The target is a bacterial polymerase nucleotidyl transferase domain-containing protein.

Target sequence: MKRTDIDELRDKIIDTLKPWGVRKVALFGSVARGEESSESDIDILVQFKEPIGLFALARLKRSLSEKLGRNVDLVTEGALSPYIRPFVERGEIAFLSMR

Starting minibinder sequence: SSLADVLEAASKALTYIRKKAKELQAKVDSPEKVTEADFKLFAYMGELLISRADEVEEAGGGTKKGKKKLKELKALWNYLVKLHKQATAKANAQ

Modelled complex:
């Protein structure tokens, strides 16, 4: 994926997340490695300032998928969770700056 | 997808996740160590619930059957959140 495509992806994610009370957001997996194709799912980690329920998460997933034109796998575990930790250790995670 | 197809997919996901959650709960309550694979399973189940809820809402979230299915999905999600906290605490103590 080209750098400008990554910047556009980042901007769309940030803009979509603005009203959602997000503390941290990261891309991980194939997108973070630069190996994703236009057909692959986008793995997004989102950590919220306040807990949100399943229905809100489903709406967020749909909004992100529609905005990006690709399916989004939404993960809400923290960056130190045992699931996320291997991606951090391998450098396969890219945290986005909430502006 | 039709509402009927989406409801069936959600029911299958609920059956699968309930079985796996029961096994994970037993593991968490035992001396057995929780593993990276267990946490990959938590992530898969969580994403599956999110996806099935999205599909049910889109196909017929305002219908009686859709509302009932969403309630079931939400209850299982709340349980998984609690179980995941228990598993995480156990993993950190290992």
């Amino acid at each position: 994926m080209k750098r400008t495509d990554i910047d556009e992806l980042r901007d769309k994610i940030i803009d979509t997340l603005k009203p959602w009370g997000v503390r941290k957001v990261a891309l991980f997996g194939s997108v973070a490695r630069g190996e994703e194709s236009s057909e692959s799912d986008i793995d997004i980690l989102v950590q919220f300032k306040e807990p949100i329920g399943l229905f809100a998460l489903a709406r967020l997933k749909r909004s992100l998928s529609e905005k990006l034109g690709r399916n989004v796998d939404l993960v809400t575990e923290g960056a130190l969770s045992p699931y996320i930790r291997p991606f951090v250790e391998r450098g396969e995670i890219a945290f986005l700056s909430m502006r | 997808s039709s509402l009927a197809d989406v409801l069936e997919a959600a029911s299958k996901a609920l059956t699968y996740i309930r079985k796996k959650a029961k096994e994970l709960q037993a593991k968490v309550d035992s001396p057995e160590k929780v593993t990276e694979a267990d946490f990959k399973l938590f992530a898969y189940m969580g994403e599956l619930l999110i996806s099935r809820a999205d599909e049910v809402e889109e196909a017929g979230g305002g219908t009686k059957k859709g509302k009932k299915k969403l309630k079931e999905l939400k209850a299982l999600w709340n349980y998984l959140v609690k179980l995941h906290k228990q598993a995480t605490a156990k993993a950190n103590a290992q």

All structures and effects on binding here are computed from a model's assessment of the interface, and none is measured.

Trial 1 puts methionine in place of the binder's Ile50, after which binding is predicted to be much less tight. Ile50, on helix 2, nestles against the target's Leu54, Leu57 and Lys61, whereas the variant has no reliable bound position. A longer, more flexible chain may fit this spot poorly. The starting design remains the running best.

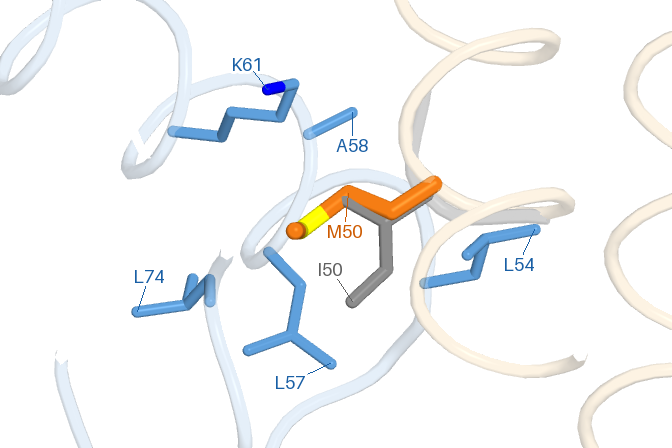
Methionine (orange) in place of the binder's Ile50 (gray), overlaid on the earlier pose, with target residues including Leu54, Leu57 and Lys61 in blue. The close-ups each come from a single predicted structure, whose polar contacts are dashed; only those that persist from model to model count as bonds in the text.

In trial 2, modeling suggests that lysines in place of the binder's Glu36 and Ile50 greatly loosen binding. Glu36 rests on the target's Pro86 beforehand, but the variant's contacts are uncertain. Burying a charge beside the target's leucines and Lys61 is a plausible cost, though the replacements are not tested separately.

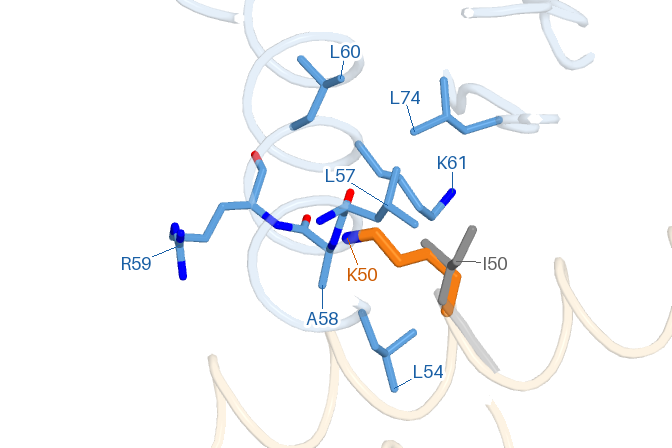
Lysine in place of the binder's Ile50, overlaid on the earlier pose near target Leu54, Leu57 and Lys61.

In trial 3, valine in place of the binder's Glu36 and leucine in place of its Ile50 leave a weaker predicted binder, with no dependable placement. Leucine keeps isoleucine's size and greasiness but branches differently, so shape may matter. The loss could equally come from position 36.

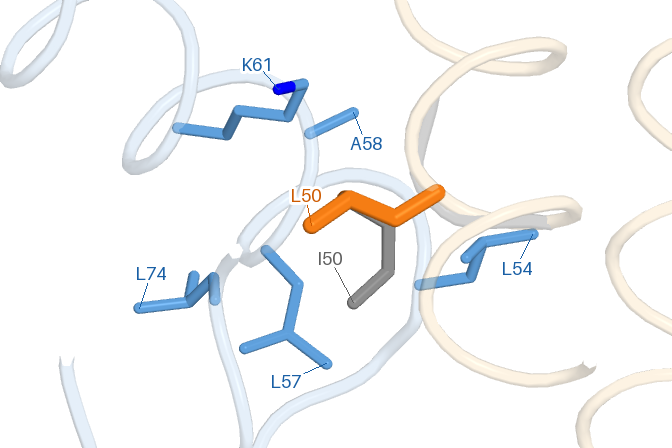
Leucine in place of the binder's Ile50, overlaid on the earlier pose near target Leu54, Leu57 and Lys61.

With threonine in place of its Glu58 in trial 4, the binder is expected to bind more tightly. A salt bridge to the target's Arg62 becomes a hydrogen bond to the same residue. The shorter side chain may give up less freedom on binding while still offering a polar partner. This design becomes the running best.

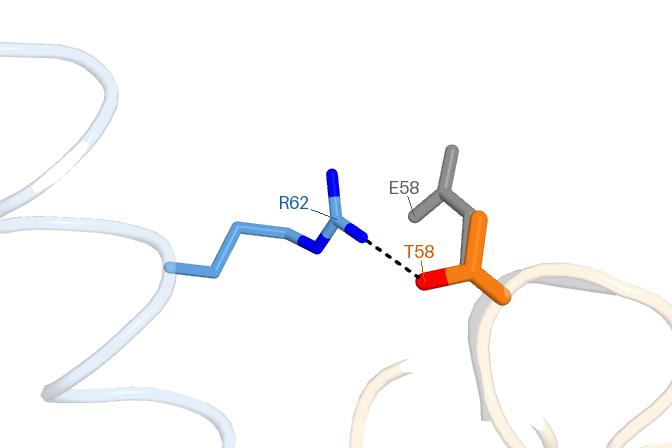
Threonine in place of the binder's Glu58, beside target Arg62.

The modeled complex in trial 5 suggests that leucine in place of the binder's Glu36 loosens binding. Both side chains lie against the target's Pro86, so the contacts do not explain the difference. Glu36 stays.

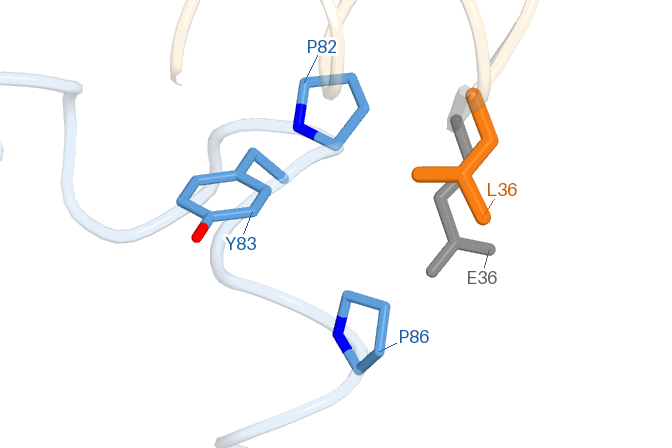
Leucine in place of the binder's Glu36, with target Pro82, Tyr83 and Pro86.

In trial 6, aspartate in place of the binder's Phe39 and threonine in place of its Leu70 make a much weaker predicted binder. Phe39 ordinarily covers the target's Pro82 and Tyr83, while Leu70, on helix 3, meets the target's Phe55. The variant cannot be placed reliably. Both replacements remove nonpolar surface, and either could be responsible.

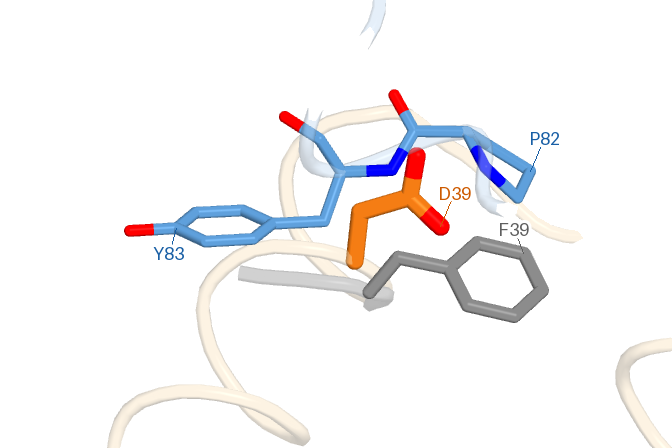
Aspartate in place of the binder's Phe39, overlaid on the earlier pose beside target Pro82 and Tyr83.

Trial 7 puts methionine in place of the binder's Trp77, and binding is predicted to be far less tight. The tryptophan lies against Leu54 and Leu57 on a target helix, and without it no trustworthy complex emerges. Methionine is also hydrophobic, which suggests that the broad, rigid ring matters.

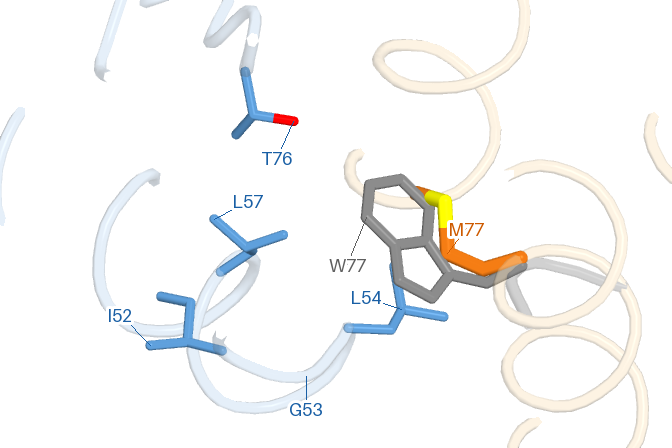
Methionine in place of the binder's Trp77, overlaid on the earlier pose near target Leu54, Leu57 and Thr76.

For trial 8, the model suggests that threonine in place of the binder's Leu49 leaves binding about the same. Leucine only grazes the target's Leu54, and threonine sits more fully against it. The closer contact brings no clear benefit, so the running best keeps Leu49.

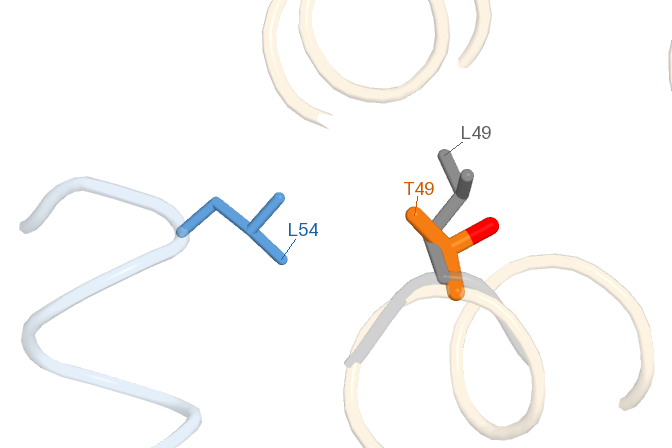
Threonine in place of the binder's Leu49, beside target Leu54.

Leucine in place of the binder's Ala53, in trial 9, leaves a much weaker binder by prediction. Alanine's methyl group already meets the target's Leu54, and the variant finds no convincing position. There is probably too little room for a larger side chain.

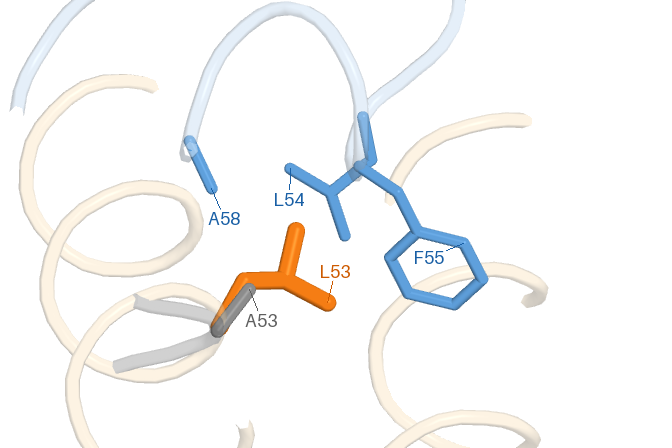
Leucine in place of the binder's Ala53, overlaid on the earlier pose near target Leu54, Phe55 and Ala58.

With isoleucine in place of its Phe39 and aspartate in place of its Glu47, the binder of trial 10 is expected to bind much less tightly. In the running best, Phe39 touches the target's Pro82 and Tyr83, while Glu47 pairs with the target's Lys61 despite lying against the like-charged Asp73. The new contacts are uncertain. Losing the ring, shortening the acid, or both could be costly.

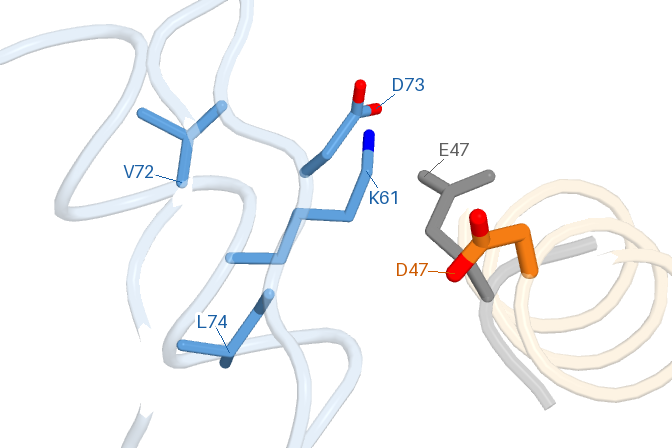
Aspartate in place of the binder's Glu47, with target Lys61 and Asp73.

In trial 11, modeling suggests that tyrosine in place of the binder's Thr58 and valine in place of its Trp77 sharply loosen binding. The old residues supply a hydrogen bond to the target's Arg62 and cover for its Leu54 and Leu57, respectively. No reliable arrangement replaces these. Trial 7 casts suspicion on losing tryptophan, but tyrosine may contribute.

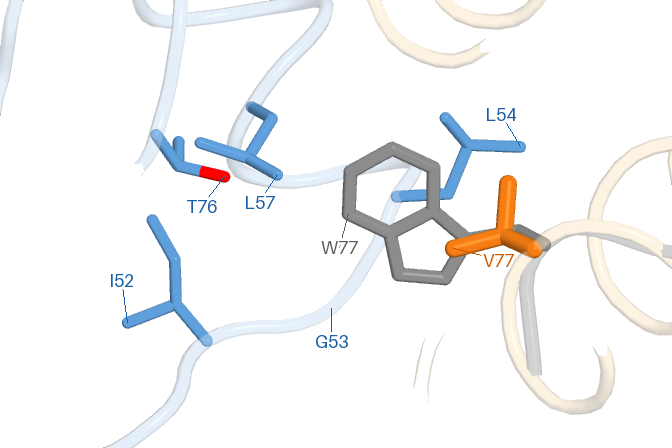
Valine in place of the binder's Trp77, overlaid on the earlier pose near target Leu54, Leu57 and Thr76.

Phenylalanine in place of the binder's Leu49 gives a far weaker predicted binder in trial 12. Although leucine only brushes the target's Leu54, the variant has no credible bound position. Since the smaller threonine is tolerated, the ring may crowd the interface or the binder's own helices.

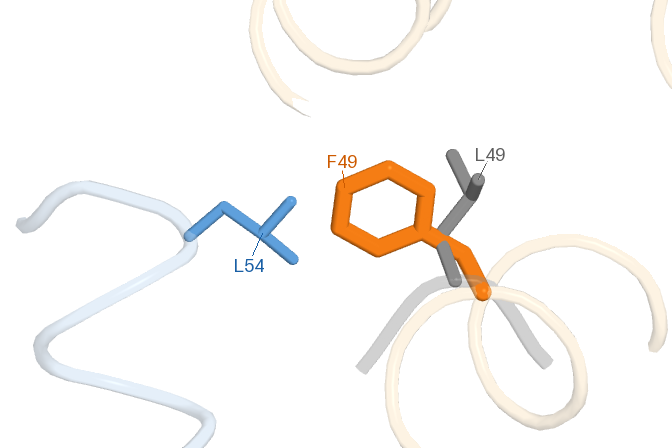
Phenylalanine in place of the binder's Leu49, overlaid on the earlier pose beside target Leu54.

Trial 13 puts arginine in place of the binder's His84, after which binding is predicted to be tighter. In the running best, histidine scarcely reaches the target's Glu77, whereas arginine lies against it. Greater reach and a positive charge plausibly suit this acidic neighbor, although no salt bridge is modeled. Arg84 is carried forward with Thr58.

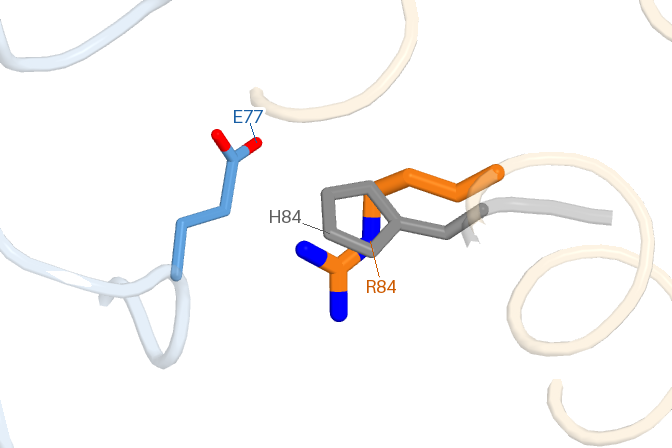
Arginine in place of the binder's His84, beside target Glu77.

The model for trial 14 suggests that glutamine in place of the binder's Trp77 greatly loosens binding. The ring's contacts with the target's Leu54 and Leu57 give way to an uncertain placement. A smaller, polar amide is presumably a poor cover for these leucines.

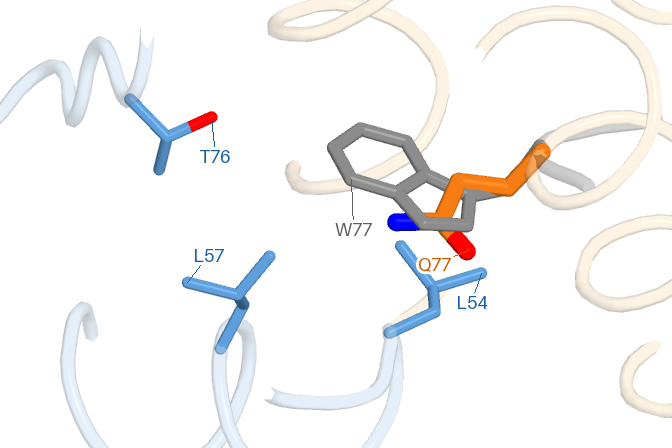
Glutamine in place of the binder's Trp77, with target Leu54, Leu57 and Thr76.

In trial 15, tryptophan in place of the binder's Ile50 and phenylalanine in place of its Ala53 leave a much weaker predicted binder. The original residues sit about a helical turn apart, both touching the target's Leu54. The variant cannot be positioned with confidence, probably because one or both rings overfill the space.

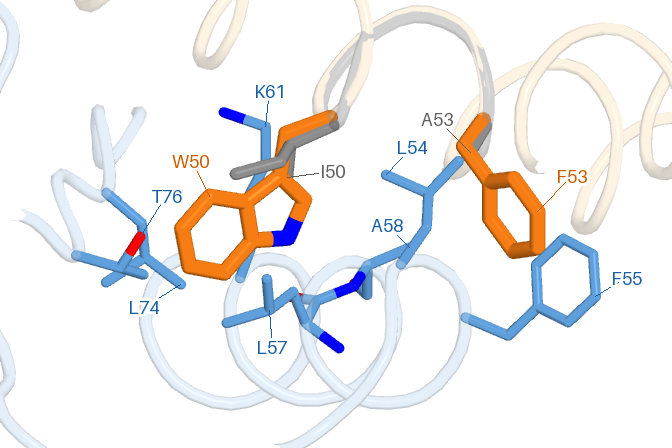
Tryptophan and phenylalanine in place of the binder's Ile50 and Ala53, overlaid on the earlier pose near target Leu54, Phe55, Leu57 and Lys61.

With valine in place of its Trp77 in trial 16, the binder is expected to bind far less tightly. Again no dependable complex appears, and valine seems too small to span the target's Leu54 and Leu57. This replacement alone could therefore account for trial 11, although the effect of that trial's tyrosine remains unknown.

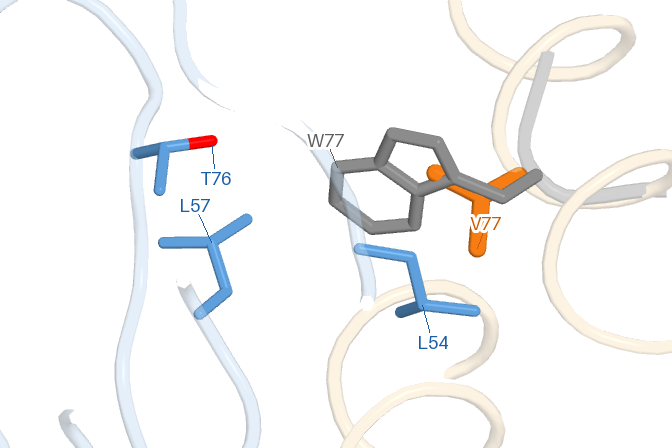
Valine in place of the binder's Trp77, with target Leu54, Leu57 and Thr76.

The modeled complex in trial 17 suggests that lysine in place of the binder's Glu47, together with methionine in place of its Glu57, tightens binding. Glu47 sits near the like charges of Asp43 and Asp73 on the target's strands. Lysine instead forms a salt bridge with Asp43 and lies along the target's Asp73 and Val75. Methionine trades Glu57's salt bridge to the target's Arg59 for packing against that residue and the target's Phe55.

Contacts also shift elsewhere. The binder's Glu36 now touches the target's Tyr83 and Phe87, with a backbone hydrogen bond to Tyr83. The binder's Lys40 and Ala43 leave that tyrosine, and its Arg84 leaves the target's Glu77. Better charge matching and added nonpolar contact may both help, but neither replacement is isolated. Both enter the running best.

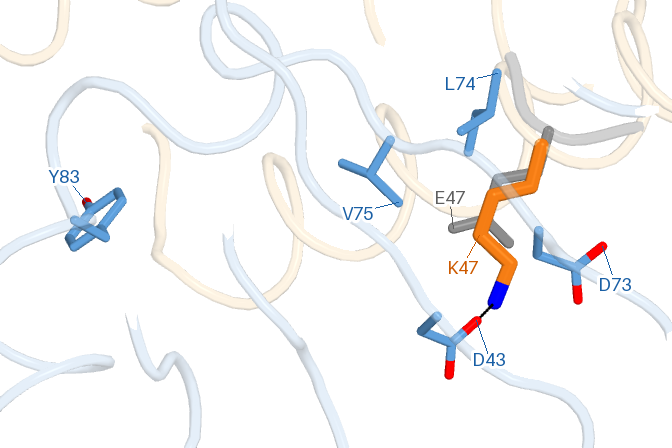
Lysine in place of the binder's Glu47, with target Asp43, Asp73 and Val75.

In trial 18, phenylalanine in place of the binder's Thr35 and glutamine in place of its Glu36 make a weaker predicted binder. Thr35, in a loop, skims the target's Tyr83, while phenylalanine finds no consistent partner. Glutamine rests on the target's Pro86, giving up glutamate's contacts with Tyr83 and Phe87 and its salt bridge to Arg90. The binder's Lys47 also loses its bridge to the target's Asp43, and its Arg84 leaves the target's Gly78. These losses seem to outweigh any relief from separating the binder's Lys40 and the target's Arg90. Neither replacement is kept.

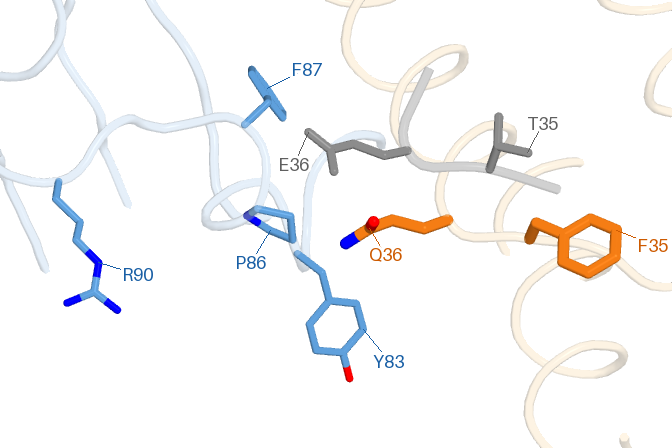
Phenylalanine and glutamine in place of the binder's Thr35 and Glu36, with target Tyr83, Pro86, Phe87 and Arg90.

With asparagine in place of its Ser51 in trial 19, the binder is predicted to bind about as tightly as the running best. Serine makes only glancing contact with the target's Lys61, while asparagine hydrogen bonds to the target's Asp73. That bond may merely repay the cost of shedding water. Ser51 stays.

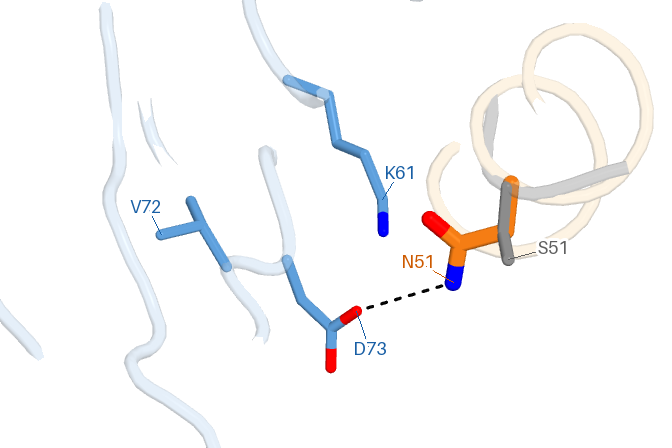
Asparagine in place of the binder's Ser51, with target Lys61, Val72 and Asp73.

The overall best is the design from trial 17, which carries Lys47, Met57, Thr58 and Arg84. Its interface is modeled with confidence, and its predicted binding is far better than that of the starting design.

Its sequence: SSLADVLEAASKALTYIRKKAKELQAKVDSPEKVTEADFKLFAYMGKLLISRADEVMTAGGGTKKGKKKLKELKALWNYLVKLRKQATAKANAQ

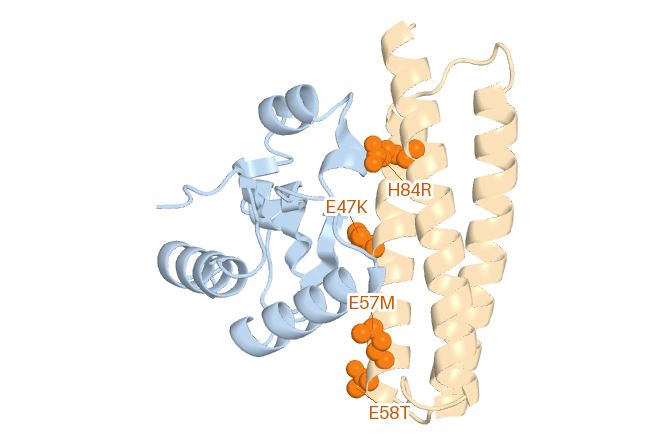
The whole final complex, with the target pale blue, the binder pale orange and the side chains that differ from the start as orange spheres.

The predictions favor, above all, a closely fitted hydrophobic face against the target's Leu54, Phe55 and Leu57. On the binder, that means tryptophan's broad ring at 77, isoleucine at 50 and a small alanine at 53, with Met57, Leu70 and Lys74 around the target's Phe55. The binder's Phe39 covers a second patch at the target's Pro82 and Tyr83, although the evidence for keeping Phe39 and Leu70 comes only from paired replacements.

Around that core, the predictions favor binder side chains matched to their polar neighbors: threonine at 58 for the target's Arg62, glutamate at 36 near its Tyr83 and Arg90, and arginine at 84, which ends up against its Gly78 and Ala79. Lysine at binder position 47, facing the target's Asp43 and Asp73, is favored together with methionine at 57. The predictions argue against shrinking the binder's Trp77, adding bulk at 49 or 53, or putting a long or charged chain at 50. An extra contact, as at 49 or 51, does not by itself promise tighter predicted binding.